The starting design is an 84-residue helical minibinder, and the prediction finds no reliable way to seat it on its target, the bacterial protein Aec32. Every judgment of binding here comes from a predicted interface, so structures and outcomes alike are computed rather than measured.

Target sequence: MANPVYLTLNGELQGLISSGCSSMPSIGNKAQIAHQDQIMVTSLSHGLSRAQNVNHQELTITKPVDKSSPLLGKAISENECLTCDFVFYRTNRFGINEPYYKLKLANARLSNIGLTVPHTINDSPGQAEESVSFTYESINWEHSVAGTSAYSLWSERIF

Starting design: STPFDLMLENGLSFRDARAVLRAMAREARNGRVFVFDGEDARRQKREFRRLFLRAARRVRRRRGIRNFSEADFRRVADRFLRDN

This is the structural model for those sequences.
């Protein structure tokens, strides 16, 4: 069982979109009091590549359907400018869950939202989830334990 | 905290902070990546600081920003670089 990533999401129009997203009313038994105002991220995919220059990829997450789901619908419809603060956790050698890596997007926009509800009769363990993709103008990486960090700009992105 | 977050925390509007970030992106060369540790860290931080403050000064003039001084932008840059 892997540790989730948690997302603090702010929007220029709607404010703290991640407010209450990991609360009991929002995600039920997955609720985490320590992360109550964060989106639980069940997977994250991102990459950089290089030919002549650095090419940024969109950052894509999966998440449960939560309190943010309708607000994300508004955000993508209105092309709302967002900030994303992702915190990664691991279990340390003492068995304690600790934050160790941060990934932050600024001047981000939603490029895609997909909703999947698994077949409720044939796939009983499956739960509804959303895929969400972000473009961004800047990205900051930080390894909080090792003390390394970097910052990059996606200079060819159009908002 | 990113420079964007720090600008917001210090009272710059979301719209004005966005303009600074966009100006930085337009001035960046070849998808510039700044690495703030290792043998070259001091130079990387100086170059980031220059880029940020140049972009901030241009946006401040262009948009008539009066509630966020050049000193405020310097504090944002210095906090970001100290924390990274």
């Amino acid at each position: 069982m892997a540790n989730p990533v948690y997302l603090t999401l702010n929007g220029e129009l709607q404010g703290l979109i991640s407010s209450g997203c990991s609360s009991m009313p929002s995600i039920g038994n997955k609720a985490q009091i320590a992360h109550q105002d964060q989106i639980m991220v069940t997977s994250l995919s991102h990459g950089l590549s290089r030919a002549q220059n650095v090419n940024h990829q969109e950052l894509t997450i999966t998440k449960p359907v939560d309190k943010s789901s309708p607000l994300l619908g508004k955000a993508i419809s209105e092309n709302e400018c967002l900030t994303c603060d992702f915190v990664f956790y691991r279990t340390n050698r003492f068995g304690i869950n600790e934050p160790y890596y941060k990934l932050k997007l600024a001047n981000a926009r939603l490029s895609n939202i997909g909703l999947t509800v698994p077949h409720t009769i044939n796939d009983s363990p499956g739960q509804a989830e959303e895929s969400v993709s972000f473009t961004y103008e800047s990205i900051n990486w930080e390894h909080s334990v090792a003390g390394t960090s970097a910052y990059s700009l996606w200079s060819e992105r159009i908002f | 905290s990113t420079p964007f977050d720090l600008m917001l925390e210090n009272g710059l509007s979301f719209r004005d902070a966005r303009a600074v970030l966009r100006a930085m992106a337009r001035e960046a060369r070849n998808g510039r990546v700044f690495v703030f540790d290792g043998e070259d860290a001091r130079r990387q931080k100086r170059e980031f600081r220059r880029l940020f403050l140049r972009a901030a000064r241009r946006v401040r003039r262009r948009r008539g920003i009066r509630n966020f001084s050049e000193a405020d932008f310097r504090r944002v840059a210095d906090r970001f670089l100290r924390d990274n």

Each step alters the incumbent, meaning the best design so far, and a substitution is carried forward only if its variant takes over that role.

## Step 1: Position 48

Binder phenylalanine 48, in the third helix, goes to tyrosine, which adds a hydroxyl to the ring. With the starting pose uncertain, the old residue has no assignable partners. The tyrosine variant is predicted to bind the target worse and is dropped. Its placement is also uncertain, so contacts cannot explain the loss.

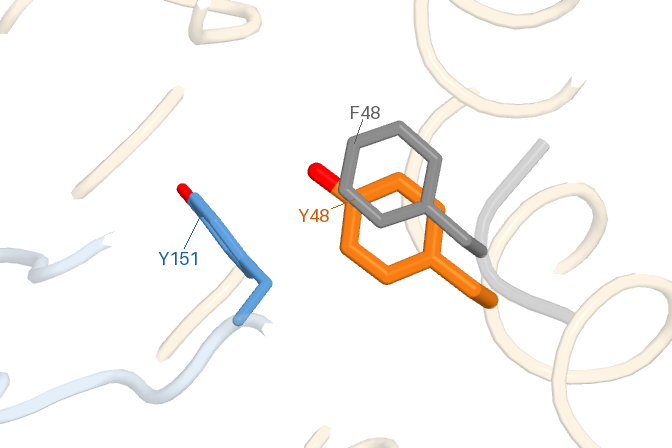
Phenylalanine 48 to tyrosine beside target Tyr151, with the old side chain gray, the new one orange and target residues blue. In every panel, a dashed line is a polar contact in that particular model; some don't hold up in repeat predictions, and the text doesn't count them.

## Step 2: Positions 14 and 80

Two binder substitutions come together: phenylalanine 14 to serine in the second helix and phenylalanine 80 to asparagine in the fourth. According to the prediction, the pair makes the binder worse at holding the target, and the starting design stays. No dependable pose emerges. Trading aromatic rings for small polar groups may remove useful hydrophobic surface, but neither change can be blamed individually.

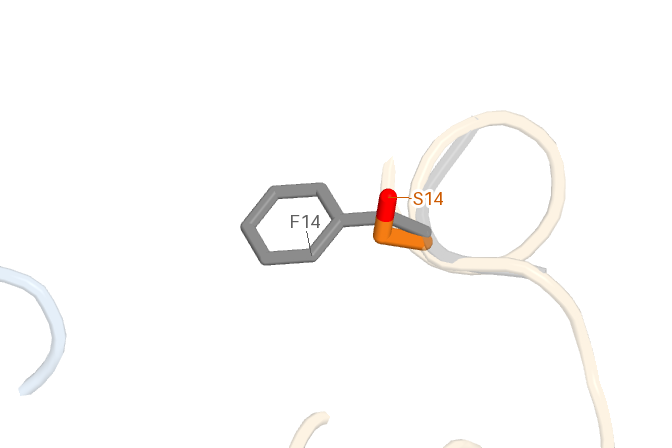
Phenylalanine 14 to serine, with the old binder laid onto the new pose and no target residue near enough to draw.

## Step 3: Position 3

In the binder's first helix, proline 3 goes to leucine, replacing a ring that restrains the backbone with a flexible hydrophobic chain. The variant's computed affinity, set against the incumbent, comes out behind. Neither design docks convincingly, which leaves the cause open, and proline stays.

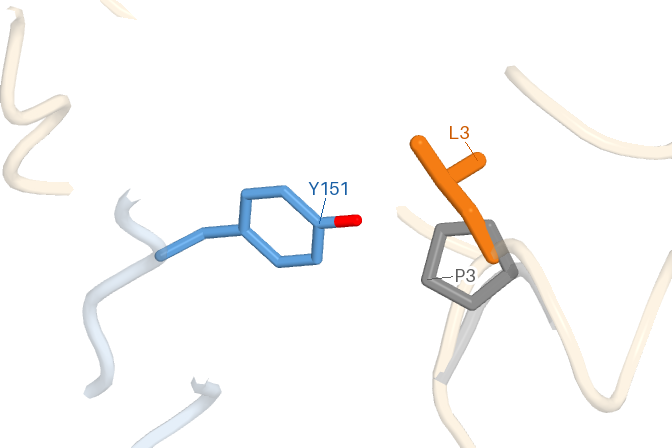
Proline 3 to leucine, shown with target Tyr151.

## Step 4: Position 1

Changing serine 1 to tyrosine puts a large aromatic group at the binder's amino terminus. This variant is expected to bind less well and is set aside. The binder still lacks a defined site, so there is no contact to interpret.

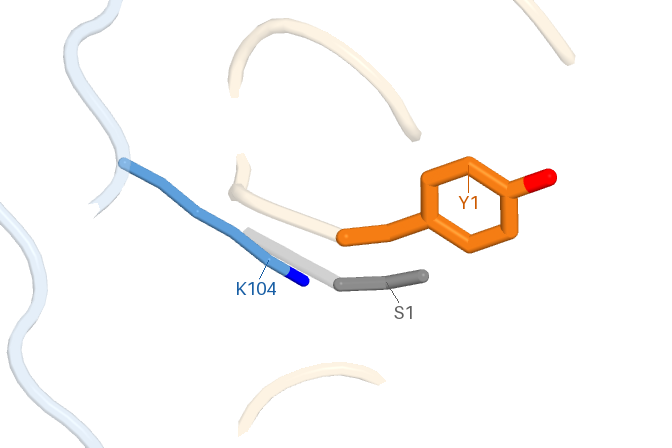
Serine 1 to tyrosine, shown with target Lys104.

## Step 5: Position 80

Binder phenylalanine 80 now changes alone, to threonine. The prediction is a weaker hold on the target, so phenylalanine stays. The pose remains unresolved. Threonine, like the earlier asparagine, is smaller, more polar and not especially suited to a helix, so the cost could lie in the binder's own fold.

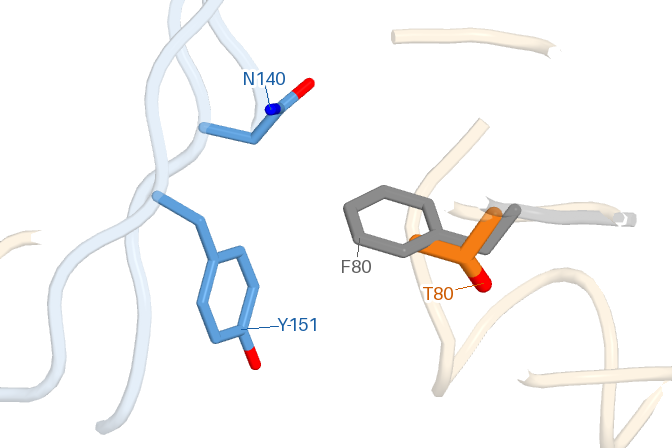
Phenylalanine 80 to threonine, with target Asn140 and Tyr151.

## Step 6: Position 14

Changing binder phenylalanine 14 to methionine keeps the side chain hydrophobic but removes its ring. Modelled affinity falls behind that of the starting design, which remains the incumbent. There are no trustworthy contacts to compare, although a preference for a flat, rigid side chain would fit the result.

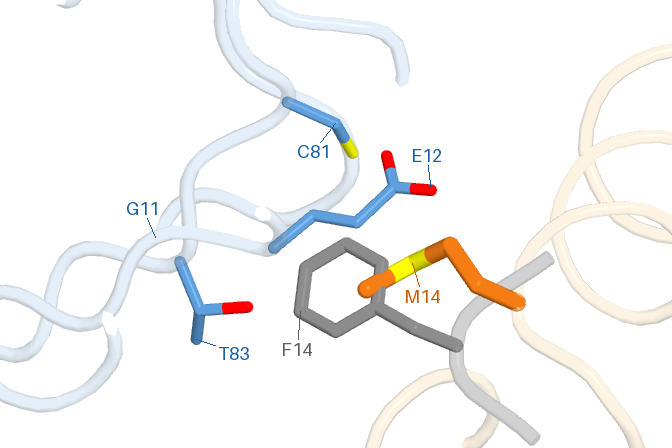
Phenylalanine 14 to methionine, with target Gly11, Glu12, Cys81 and Thr83.

## Step 7: Position 84

At the binder's carboxyl terminus, asparagine 84, which has no established partner, goes to histidine. The histidine variant is predicted to bind the target better and becomes the incumbent.

The binder now has a credible pose, with His84 resting against Ser149 in a target strand. The imidazole ring offers a broader face than an amide while staying polar, which may suit this spot. That contact alone hardly explains why the whole binder settles.

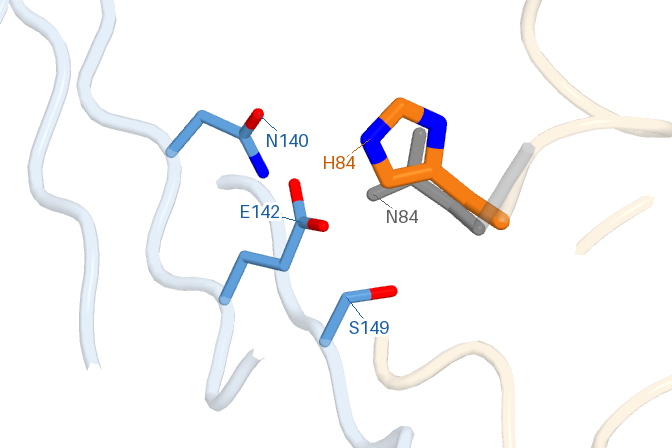
Asparagine 84 to histidine, with target Asn140, Glu142 and Ser149.

## Step 8: Positions 30 and 37

Two binder loop residues change: asparagine 30 to lysine and aspartate 37 to phenylalanine. Beforehand, Asn30 touches target Asn53, and Asp37 touches target Thr148. According to the prediction, the pair improves the binder's hold, and both substitutions are carried forward.

Lys30 keeps the Asn53 contact and adds a salt bridge to target Glu156, while Phe37 lies against Thr148. Elsewhere, binder Arg18 loses its contact with target Cys81 and its backbone hydrogen bond to target Asn107, and binder Ala28 leaves target Leu153. The gain could come from the charge pair, from the ring covering the threonine methyl group, or from both.

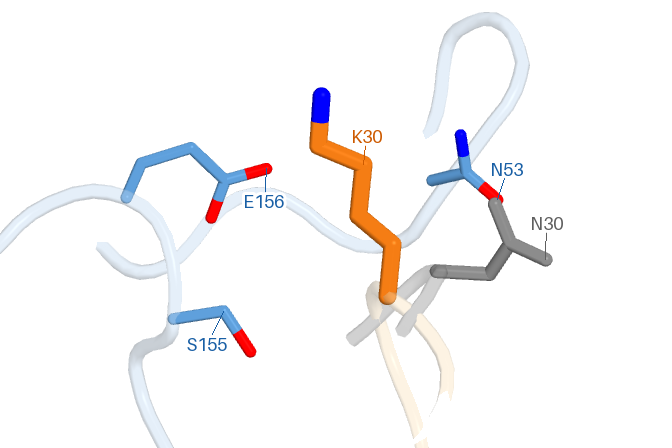
Asparagine 30 to lysine, with target Asn53, Ser155 and Glu156.

## Step 9: Position 31

Binder glycine 31, a loop residue that only grazes target Val54, goes to phenylalanine. The variant's predicted affinity comes out far behind the incumbent's, and glycine stays. The binder can no longer be placed with confidence. There may be no room for a ring here, or the loop may need backbone angles that glycine adopts far more easily than other residues.

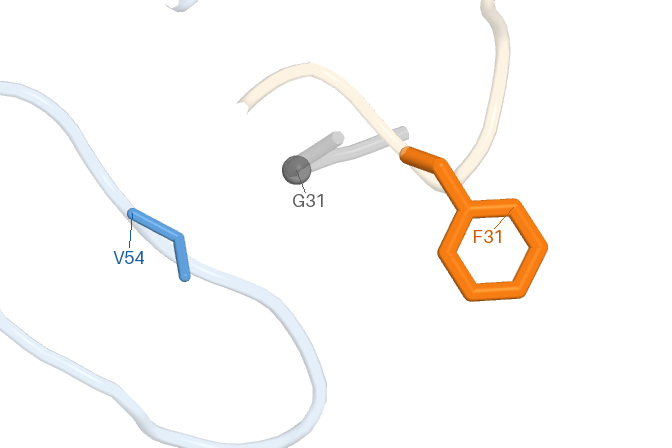
Glycine 31 to phenylalanine near target Val54, with the variant laid onto the earlier design's pose.

## Step 10: Position 21

In the binder's second helix, leucine 21 goes to phenylalanine. The leucine sits against target Ala106, Glu137 and Ser138. The phenylalanine variant is predicted to bind far worse and is discarded. It has no reliable pose, so one can only infer that a larger, rigid ring fits poorly where this helix meets the target's strands.

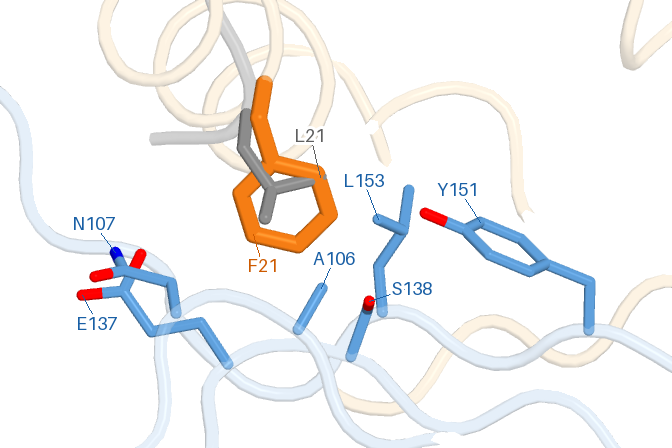
Leucine 21 to phenylalanine, with target Ala106, Asn107, Glu137, Ser138, Tyr151 and Leu153.

## Step 11: Position 14

Binder phenylalanine 14, which in the incumbent touches target Glu12 and Cys81, goes to tryptophan. In the model, this makes the binder better at holding the target, and Trp14 is kept.

The indole retains the old partners and reaches target Asn10, Gly11, Leu82 and Thr83 as well. Binder Arg18 regains target Cys81, and binder His84 gains a hydrogen bond to target Glu142. A broad aromatic face seems to suit this patch, where separate stretches of the target chain meet. That reading also fits the poorer showing of the serine and methionine variants.

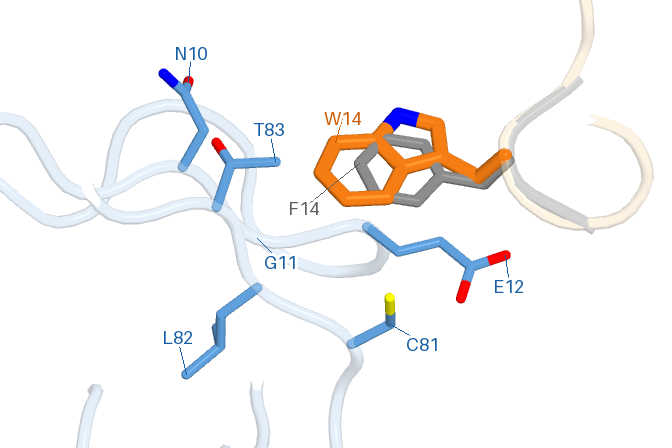
Phenylalanine 14 to tryptophan, with target Asn10, Gly11, Glu12, Cys81, Leu82 and Thr83.

## Step 12: Position 21

Leucine 21 to phenylalanine returns, now in a binder carrying Trp14. The leucine still meets target Ala106, Glu137 and Ser138. Computed affinity comes out behind the incumbent's, so leucine stays.

This time a pose survives. Phe21 keeps Glu137 and Ser138 but exchanges Ala106 for target Leu153. Binder Phe4 gains target Asn107, and binder Arg32 forms a backbone hydrogen bond with Leu153. However, binder Ala25 leaves Glu137, and binder Lys30 loses both target Asn53 and its salt bridge to Glu156. The ring appears to fit only by shifting other parts of the interface.

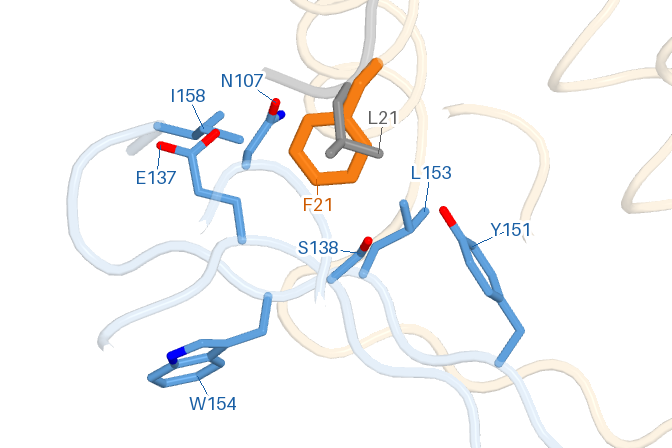
Leucine 21 to phenylalanine, with target residues including Glu137, Ser138, Tyr151 and Leu153.

## Step 13: Position 21

Binder leucine 21, with the same partners, goes to methionine, similar in size but unbranched. The methionine variant is predicted to bind worse and is not kept.

Met21 only brushes target Glu137, Tyr151 and Leu153. Binder Phe4 again gains target Asn107, but binder Ala25 loses Glu137 and binder His84 loses its hydrogen bond to target Glu142. Taken with the phenylalanine results, this suggests that the site needs leucine's compact, branched shape as well as its hydrophobicity.

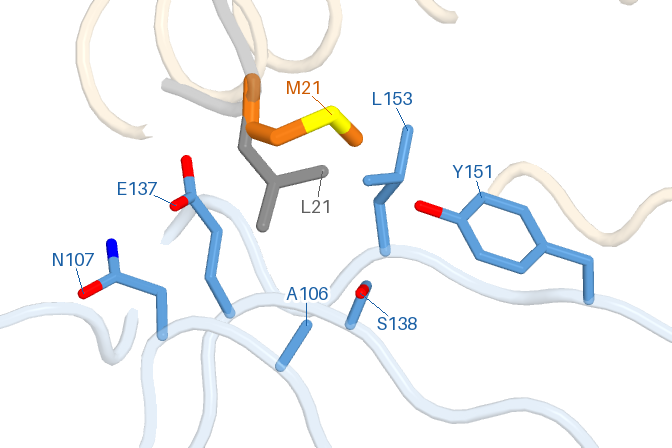
Leucine 21 to methionine, with target residues including Ala106, Glu137, Tyr151 and Leu153.

## Step 14: Position 4

In the binder's first helix, phenylalanine 4, lying against target Thr83 and Ala106, goes to tryptophan. According to the prediction, the substitution strengthens the binder's hold, and this variant becomes the incumbent.

Trp4 keeps those partners, adds target Cys81 and Asn107, and hydrogen bonds to Thr83. Nearby, binder Thr2 meets target Asn140, and binder Asp5 forms a salt bridge with target Lys104. Binder His84 also gains a hydrogen bond to target Ser149. In exchange, binder Pro3, Trp14 and Ala25 lose touch with target Tyr151, Thr83 and Glu137, respectively. The likely advantage is that indole combines a wider surface with a hydrogen bond donor, which phenylalanine's ring lacks.

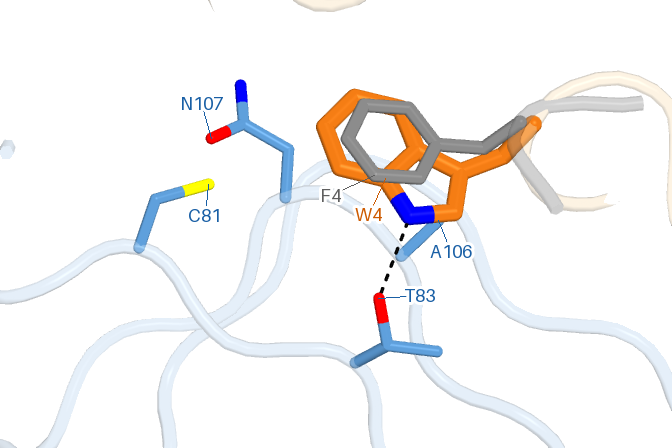
Phenylalanine 4 to tryptophan, with target Cys81, Thr83, Ala106 and Asn107.

## Step 15: Position 37

Binder phenylalanine 37, resting on target Thr148, goes back to aspartate. The variant's predicted affinity trails the incumbent's, and Phe37 stays.

Asp37 still touches Thr148, and binder Ala25 even regains target Glu137, so the contacts alone do not explain the loss. A ring may cover the threonine more favorably than a carboxylate, which is costly to shield from water. This reversal shows that Phe37 helps in the present design, while the contribution of Lys30 remains untested on its own.

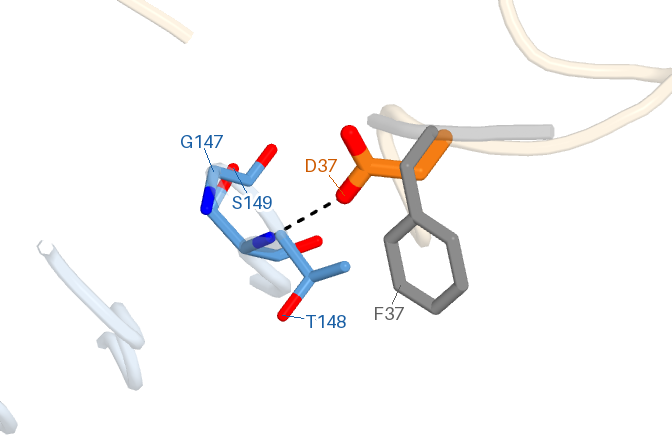
Phenylalanine 37 to aspartate, with target Gly147, Thr148 and Ser149.

## Step 16: Position 14

Binder tryptophan 14, now covering target Gly11, Glu12, Cys81 and Leu82, goes to arginine. The arginine variant is predicted to bind far worse and is dropped.

Arg14 retains only Glu12, with no salt bridge despite the opposite charges. Binder Thr2, Asp5 and Leu21 lose their links to target Asn140, Lys104 and Ala106, respectively. New contacts from binder Pro3 and Phe80 to target Tyr151, and a hydrogen bond from binder His84 to Asn140, do not compensate. A flexible, charged chain probably cannot replace the indole's broad surface.

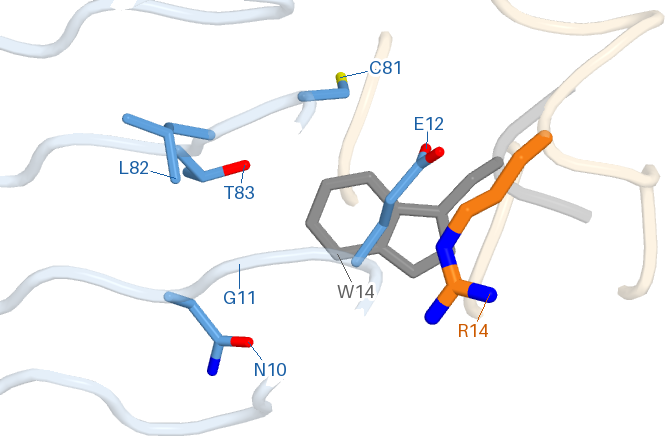
Tryptophan 14 to arginine, with target Asn10, Gly11, Glu12, Cys81, Leu82 and Thr83.

## Step 17: Positions 14 and 37

The binder takes tryptophan 14 to arginine and phenylalanine 37 to aspartate together. The tryptophan covers the target patch around Glu12 and Cys81, and the phenylalanine touches target Thr148. According to the prediction, the pair leaves the binder far worse at holding the target, and the incumbent stands. No dependable pose remains. Each substitution is unfavorable alone, and removing both rings plausibly leaves too little to anchor the binder.

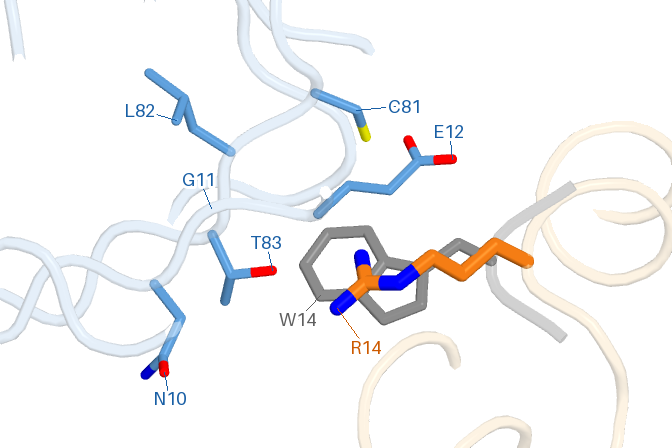
Tryptophan 14 to arginine in the double variant, with target Asn10, Gly11, Glu12, Cys81, Leu82 and Thr83.

## The resulting design

The best design overall comes from step 14. It carries Trp4, Trp14, Lys30, Phe37 and His84, has a confidently modelled interface, and is predicted to bind far better than the start.

Final sequence: STPWDLMLENGLSWRDARAVLRAMAREARKGRVFVFFGEDARRQKREFRRLFLRAARRVRRRRGIRNFSEADFRRVADRFLRDH

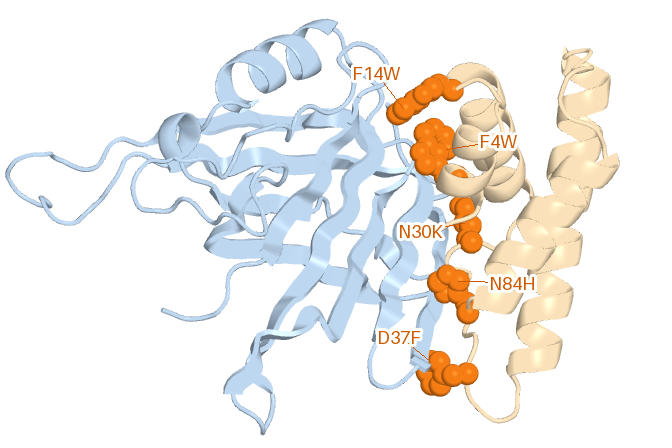
The whole final complex, with the target pale blue, the binder pale orange and side chains that differ from the start as orange spheres.

## What Aec32 wants from a binder

The predictions favor tryptophans at binder positions 4 and 14, around target Cys81. The first spans target Thr83, Ala106 and Asn107 and hydrogen bonds to Thr83, while the second covers target Gly11, Glu12 and Leu82. They also favor a compact leucine at 21 against target Ala106 and Glu137, an aromatic ring at 37 over target Thr148, and histidine at 84 beside target Glu142 and Ser149.

Other modelled contacts lack a test of their own. Binder Phe34 and Phe36 make backbone hydrogen bonds with target Tyr151 and Ser149, and both lie against Tyr151. Binder Asp5 pairs with target Lys104. Binder Lys30 touches target Asn53 and Glu156, though its salt bridge is absent from the final model.

The predictions argue against small, flexible or charged side chains at binder position 14, phenylalanine or methionine at 21, a bulky ring in place of Gly31, and aspartate at 37.